# Fitting an antibody to a Solirubrobacter cupin domain

The surface this antibody covers on its target, a cupin domain-containing protein from Solirubrobacter, is mostly loops bordered by strands. It includes a small nonpolar patch, a cluster of histidines and a charged loop near the end of the chain.

Target sequence: MTSFHRLDQLTPTQAFPGISFRHVHGEQLTFSVFELEPDAELPRHSHHNEQAGLCTRGSLTFSTADGDKEVGPGEIWMIPAHEEHGGRSGPDGATVVEVFAPAREDWPR

Starting antibody Fv: VH: QVQLQQSGPELVRPGVSVKISCKGSGYTFKYFKMHWVKQSHAESLEWIGVIDPETGKKNYNQKFKDKATMTVDISSSTAYLELARLTSEDSAIYYCAREHEFQNIPAYWGQGTLVTVSS VL: DIVMTQTPKFLLVSAGDKVTITCKASQSVKFVLTWYQQKPGQSPKLLIYYATLRHTGVPDRFTGSGYGTDFTFTISTVQAEDLAVYFCQQTAEKPYTFGGGTKVEIK

Computed backbone of the complex, before any changes:
């Protein structure tokens, strides 16, 4: 059955220093919104989930095998399963939407 | 609930090999990396390595590369650590620890397996 | 290999005391530093990850701080059940090395 949620009513979870998220689990995916403080760092890592993202505010610089890529509002990325990635938010921080498939198992329900 | 059940204690002679098992339950085994850690005494923890069950990728601490072999059996949700050519220096408690989801942090630990090498 | 130097090696304290343990890395690990508790006869348990973030269910009296090479773990008001050996570990660079441990005893 279709479910409806308000972002401001979801409980935030601290992912990394300066990076928090709110999320909803579906059966096959997790929908999330991340808030990154200015100059917040995302360590390089990988996971079994495929990941898609959209920046809605601020900027984020991804570290990829092909070099760094800065993204801003309206820009979208796709990260294959097991691909190592990292990043750093810009001087105004960032808000990004991120979808993971399959759903994240360790994240709170 | 994430649970890791390790095989029981081993009392072995020098020169033989031992294979320790670590059965994971309460999660999707193939999605999470498994670490192995040696504890020689109360204040000595050493990272042995990590294995990714889904990709088969392994990383060993160079100190243990000729001593330890990590394998997995996804169908039984079990990770294995084999220790070769045992000496008294290999007497220790060996732990498996499941990594946190996309972080490289040993987060959920098994109960440990005591290996005693006697002459 | 990144050497993790943990001090002190031993603390004897009274219930209610503040406990402070430090961990120094031989090169920067940024915030990729974990603290574990190992009670007698038990396996290590995760307390703090990424230098400052408390694992689920860890009481507020346990805190961590630091960035780069210098890290501090604090028990604000130590309790009898906090008798354990405490370890730091860096996972910024393989091999993932541990500190030498701090034994905390309660008198």
């Amino acid at each position: 059955m279709t479910s409806f949620h308000r972002l401001d009513q979801l409980t935030p979870t601290q992912a990394f220093p300066g990076i928090s998220f709110r999320h909803v689990h579906g059966e096959q995916l997790t929908f999330s919104v991340f808030e990154l403080e200015p100059d917040a760092e995302l360590p390089r890592h990988s996971h079994h989930n495929e990941q898609a993202g959209l920046c809605t505010r601020g900027s984020l610089t991804f570290s990829t095998a092909d070099g760094d890529k800065e993204v801003g509002p309206g820009e979208i990325w796709m990260i294959p399963a097991h691909e190592e990635h990292g990043g750093r938010s810009g001087p105004d921080g960032a808000t990004v939407v991120e979808v993971f498939a399959p759903a994240r198992e360790d994240w709170p329900r | 609930q994430v649970q890791l059940q390790q095989s029981g204690p081993e009392l072995v002679r020098p020169g033989v090999s031992v294979k320790i098992s670590c059965k994971g339950s309460g999660y999707t085994f193939k999605y999470f990396k498994m670490h192995w850690v040696k504890q020689s005494h109360a204040e000595s923890l050493e990272w042995i390595g990590v294995i990714d069950p889904e990709t088969g990728k392994k990383n060993y601490n160079q100190k243990f590369k000729d001593k330890a072999t990590m394998t997995v059996d996804i169908s039984s949700s079990t990770a294995y650590l084999e220790l070769a050519r045992l000496t008294s220096e290999d007497s220790a408690i060996y732990y498996c620890a499941r990594e946190h989801e996309f972080q490289n942090i040993p987060a959920y630990w098994g109960q440990g397996t005591l290996v005693t090498v006697s002459s | 290999d990144i050497v993790m130097t943990q001090t002190p090696k031993f603390l004897l304290v009274s219930a209610g005391d503040k406990v402070t343990i430090t961990c120094k890395a031989s090169q920067s690990v940024k915030f990729v530093l974990t603290w574990y508790q190992q009670k007698p006869g038990q396996s290590p348990k995760l307390l703090i990850y990424y230098a400052t973030l408390r694992h689920t269910g860890v009481p507020d009296r346990f805190t961590g701080s630091g960035y780069g090479t210098d890290f501090t773990f604090t028990i604000s008001t130590v309790q009898a059940e906090d008798l354990a050996v405490y370890f730091c570990q860096q996972t910024a660079e393989k091999p993932y090395t541990f500190g030498g441990g701090t034994k905390v005893e309660i008198k």

Numbering runs sequentially along each chain. Binder residues are marked VH or VL, and unmarked residues belong to the target. All structures and shifts in binding described here come from computation, with nothing measured.

At the start, VH meets H48, H82 and the charged loop of R104, E105 and D106, while VL covers F16, P17, P43 and E41. Each trial is compared with the baseline, the best design so far.

Trial 1. VH Y31E with VH E101T is likely a setback. The glutamate at VH 31 still meets H48, but loses P102 and puts negative charge near E105. The shorter threonine at VH 101 keeps hydrogen bonds to R104 and D106 but cannot form the salt bridge to R104. Either change could be responsible, and neither is kept.

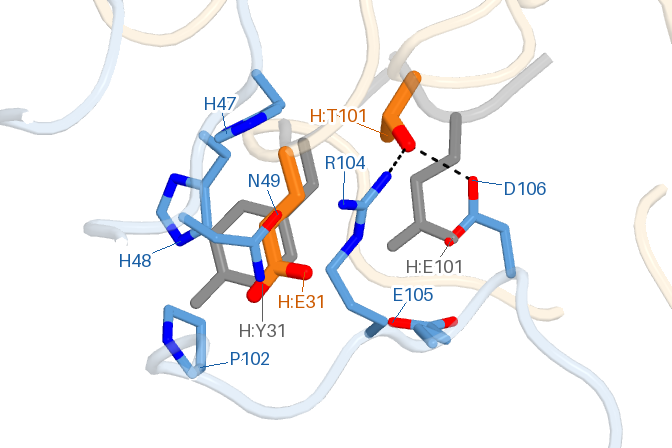
VH E101T and VH Y31E near H48, P102 and R104 to D106, with old side chains gray, new ones orange and target residues blue. The close-ups each come from a single predicted structure, whose polar contacts are dashed; the description keeps to bonds found in a majority of the models.

Trial 2. What VH F102G with VL F31L produces is tighter predicted binding. VH 102 gives up packing against F16, R104 and W107, and now only grazes H45, S46 and H47. The VL leucine keeps P17 and P43 but leaves E41, while VL L53 gains P17. Removing bulk may let the surfaces settle together. Both changes enter the baseline.

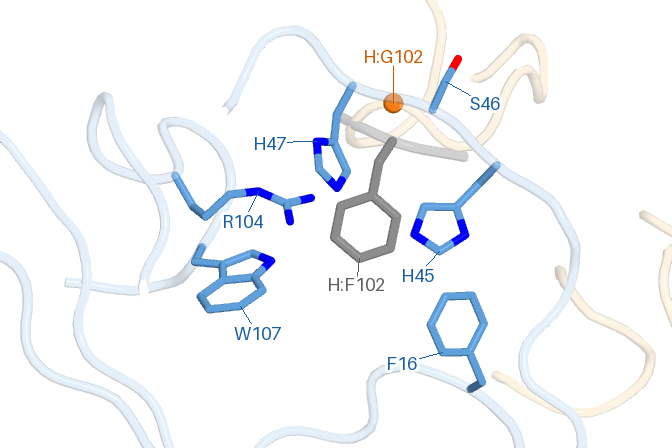
VH F102G among F16, H45 to H47, R104 and W107.

Trial 3. Checked in silico, VH T55I with VH E99Q looks like a wash. Isoleucine rests against H82 as threonine does, and neither residue at VH 99 holds a lasting target contact. VH E101 gains contacts with H48 and E105 without evident benefit, so the baseline stays.

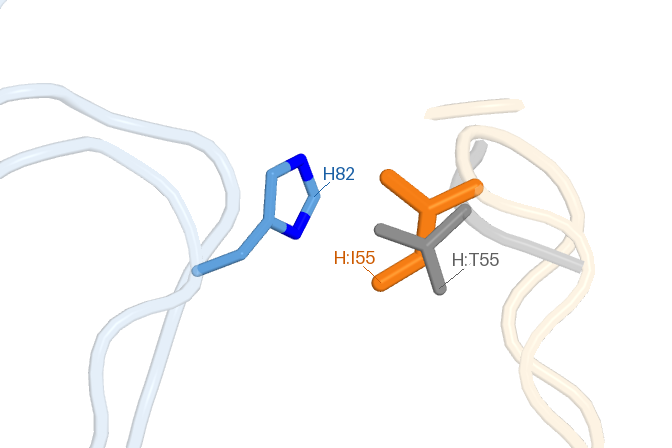
VH T55I beside H82.

Trial 4. Our model suggests that VH H100F, VL H55N and VL Y96W together leave recognition of the target about the same. The phenylalanine just brushes D106, and neither VL position engages the target before or after, which may explain the flat result. None is carried forward.

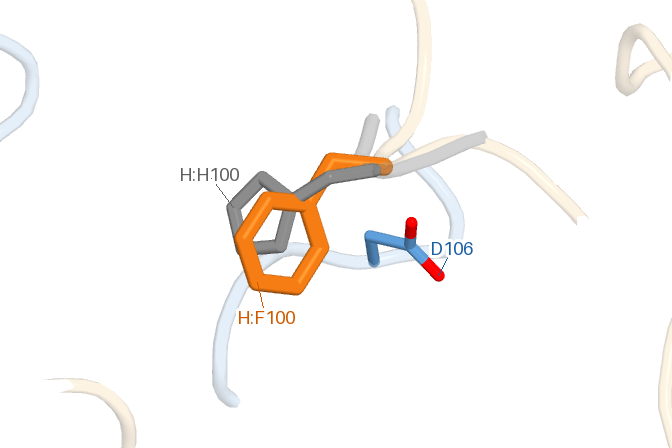
VH H100F beside D106.

Trial 5. VH E54W and VH G102S in the binder: likely a far poorer binder than the baseline. The variant cannot be placed reliably, so its contacts are unknown. Tryptophan replaces a glutamate that hydrogen-bonds to H82, and serine adds a side chain near H45 to H47. Either might upset the fit, and both are dropped.

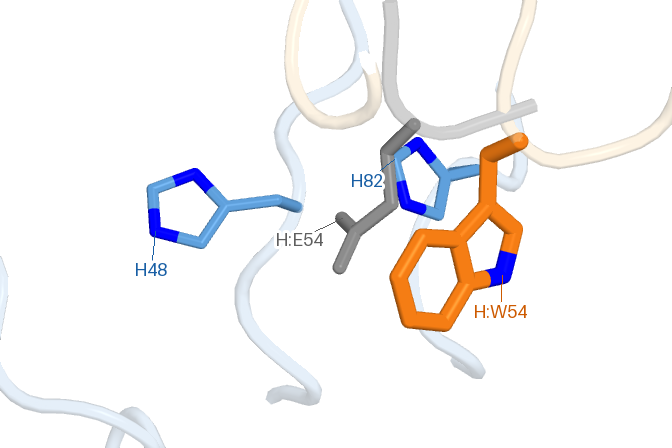
VH E54W near H48 and H82.

Trial 6. Put simply, VH R98I with VH G102S is predicted to make this binder stick much less tightly. Isoleucine removes the salt bridge to D106, and VH E101 loses its backbone hydrogen bond to the same residue. Serine now presses against H47. A looser hold on D106 is a plausible cause, though the serine also features in trial 5. The baseline stands.

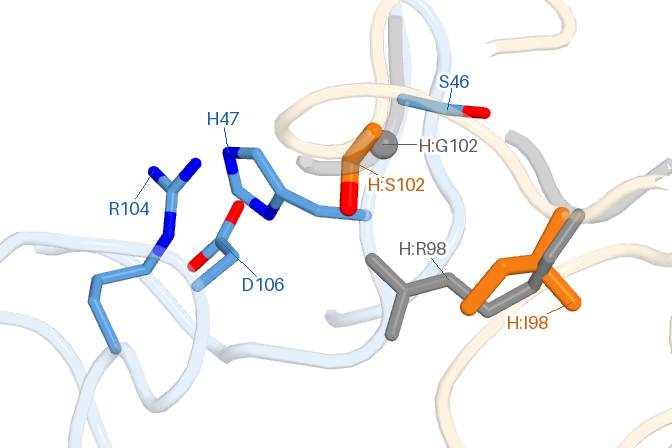
VH G102S and VH R98I with S46, H47, R104 and D106.

Trial 7. The combination of VH H100F, VH A107P and VL K30R is likely an improvement. Arginine preserves lysine's salt bridge to E41, phenylalanine grazes D106, and proline makes no lasting contact. VH E101 gains contacts with H48 and E105, while hydrogen bonds from VH Y31 to H48 and VH D52 to H82 disappear. Proline may stiffen the binding loop, but its effect is not isolated. All three are kept.

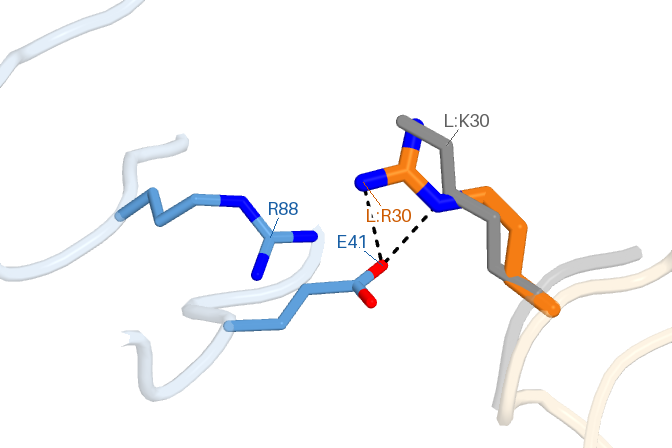
VL K30R near E41 and R88.

Trial 8. What VH F100W, VH G102D and VL Y50L produce is much weaker predicted binding. Tryptophan, like phenylalanine, only skims D106. Aspartate gains a salt bridge to R104, but neighboring VH E101 loses packing with D106 and sits near its like charge. Leucine keeps F16 and P17 without reaching P43. Crowded acids or thinner nonpolar coverage may outweigh the new bridge. None is kept.

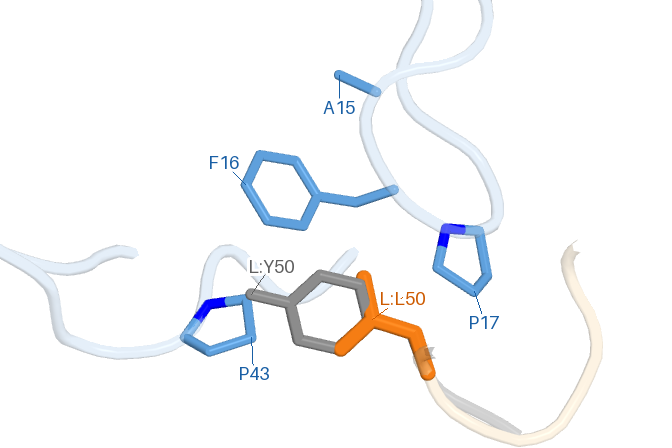
VL Y50L beside F16, P17 and P43.

Trial 9. Checked in silico, VH T55I, VH G56L and VL A92Y look like an upgrade. Isoleucine retains the packing against H82, and VH D52 regains its hydrogen bond there. The other two positions have no persistent target contact before or after. Since trial 3 includes VH T55I without a gain, indirect effects of its companions may matter. All three join the baseline.

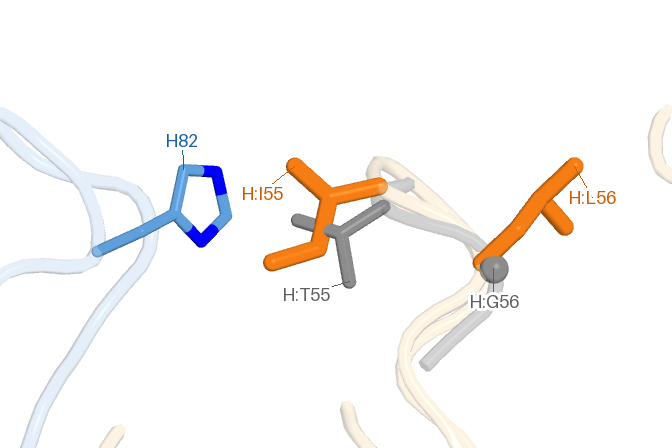
VH T55I and VH G56L near H82.

Trial 10. Our model suggests that VH E101P with VL Y50E severely hinders recognition of the target. No dependable binding arrangement emerges. In the baseline, VH E101 engages H48 and the charged loop, using both side chain and backbone; proline has neither its charge nor its amide hydrogen. VL Y50E puts an acid where tyrosine covers the nonpolar patch. Both could hurt, and both are discarded.

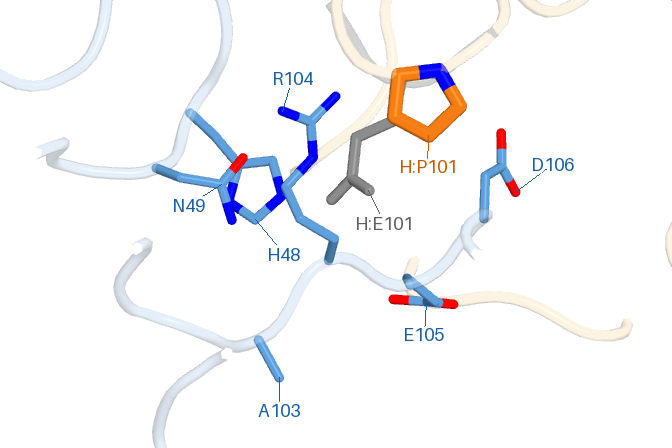
VH E101P, laid onto the earlier design's pose, near H48 and R104 to D106.

Trial 11. VH T28R, VH Y31I and VL L53Y in the binder: likely far poorer than the baseline. Arginine trades threonine's hydrogen bonds to E105 for a salt bridge. Isoleucine keeps H48 but swaps P102 for E105, which VH F32 stops touching. Tyrosine retains Q14 and loses F16 and P17. The lost packing may cost more than the bridge returns, and the baseline holds.

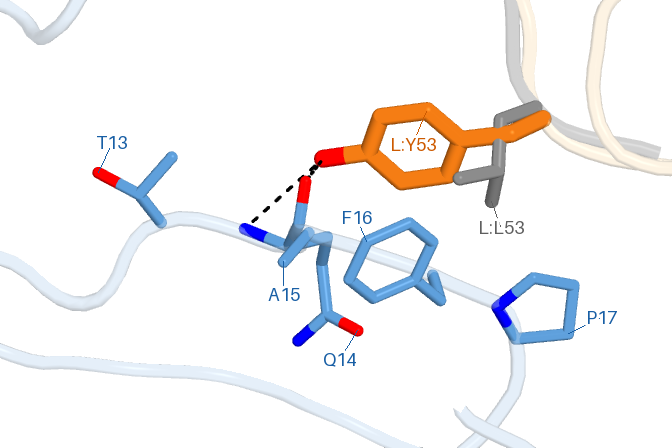
VL L53Y near Q14, F16 and P17.

Trial 12. Put simply, VH T28R with VH E101D is expected to make this binder stick less tightly. Arginine keeps the backbone hydrogen bond to E105 but loses the side-chain one. Aspartate still pairs with R104, yet loses H48 and the side-chain bonds to the backbone of E105 and D106. This suggests that reach matters alongside charge. Neither change stays.

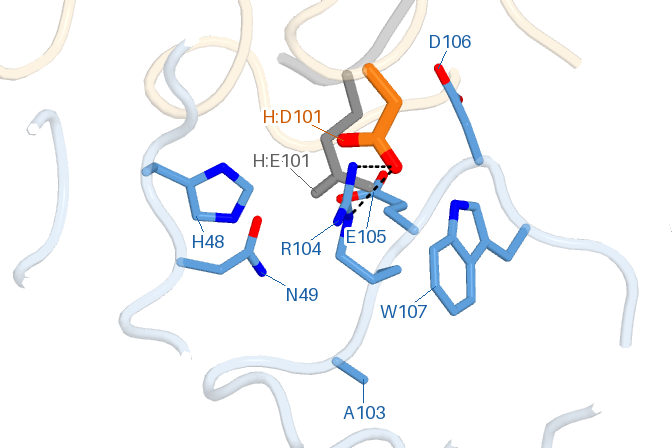
VH E101D near H48, R104, E105 and D106.

Trial 13. The set of VH T28N, VL Y50T and VL L53V is likely a setback. Asparagine holds E105 only through its backbone, threonine falls short of P43, and valine keeps leucine's partners. New contacts elsewhere with N49, F16 and Q14 apparently do not compensate, so the baseline remains.

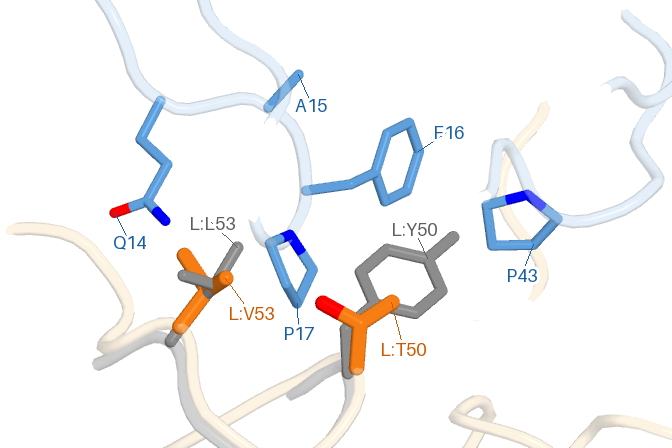
VL L53V and VL Y50T with Q14, F16, P17 and P43.

Trial 14. What VH Y31G, VL Y50W and VL T52Y produce is far weaker modelled binding. The variant's placement is too uncertain to read contacts from. Glycine removes the ring that lies against H48 and P102, while the two larger VL side chains might crowd the area around P17. All are dropped.

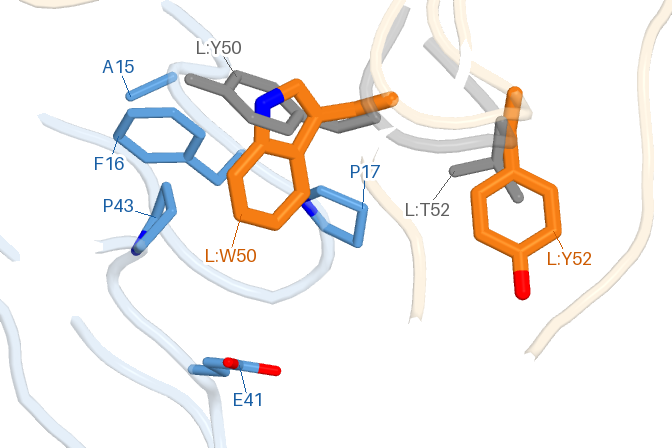
VL Y50W and VL T52Y near F16, P17, E41 and P43.

Trial 15. Checked in silico, VH F100D with VL Y50V looks like a downgrade. Aspartate turns a light touch on D106 into a meeting of like charges, and valine keeps F16 and P17 but loses P43. VH E101 also loses its hydrogen bond to H48. New bonds from VH Y31 to H48 and VH N104 to R44 seem insufficient, and neither change is kept.

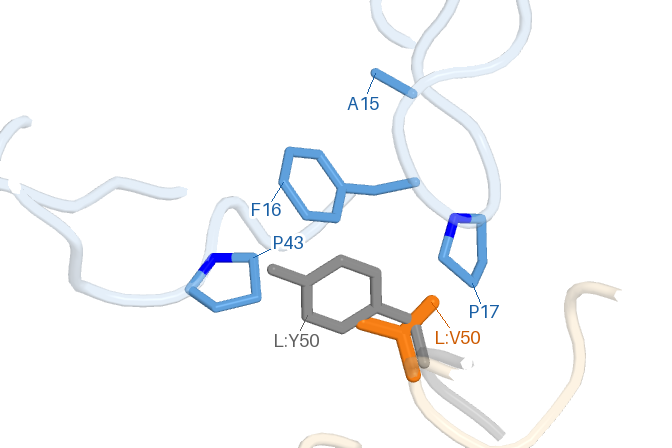
VL Y50V beside F16, P17 and P43.

The best design is the one from trial 9, predicted to bind far better than the start, with a confidently modelled interface. It carries VH T55I, VH G56L, VH H100F, VH F102G, VH A107P, VL K30R, VL F31L and VL A92Y.

Final sequence: VH: QVQLQQSGPELVRPGVSVKISCKGSGYTFKYFKMHWVKQSHAESLEWIGVIDPEILKKNYNQKFKDKATMTVDISSSTAYLELARLTSEDSAIYYCAREFEGQNIPPYWGQGTLVTVSS VL: DIVMTQTPKFLLVSAGDKVTITCKASQSVRLVLTWYQQKPGQSPKLLIYYATLRHTGVPDRFTGSGYGTDFTFTISTVQAEDLAVYFCQQTYEKPYTFGGGTKVEIK

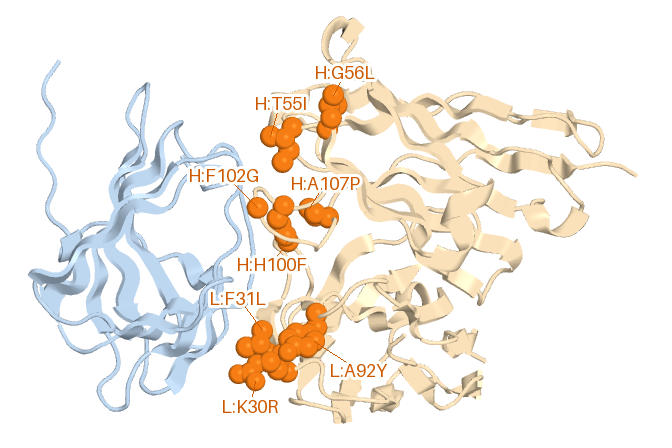
The whole final complex, with the target pale blue, the binder pale orange and side chains that differ from the start as orange spheres.

What does this target want? Every trial combines changes, so preferences at single positions are inferences. At the charged loop, the predictions favor a glutamate at VH 101 long enough to reach H48 as well, an arginine at VH 98 for D106, and a hydrogen-bonding threonine at VH 28 for E105. Nearby, they favor aromatic VH Y31 against H48 and P102, and glycine at VH 102. H82 takes hydrogen bonds from VH D52 and VH E54, with VH I55 alongside.

On the other side of the interface, the predictions favor VL Y50 spanning F16, P17 and P43, leucines at VL 31 and VL 53, and a positive side chain at VL 30 facing E41. They lean against shortening VH E101, replacing VL Y50, or adding acids near the charged loop at VH 31, VH 100 or VH 102. They also caution against buying a new salt bridge at the cost of existing packing.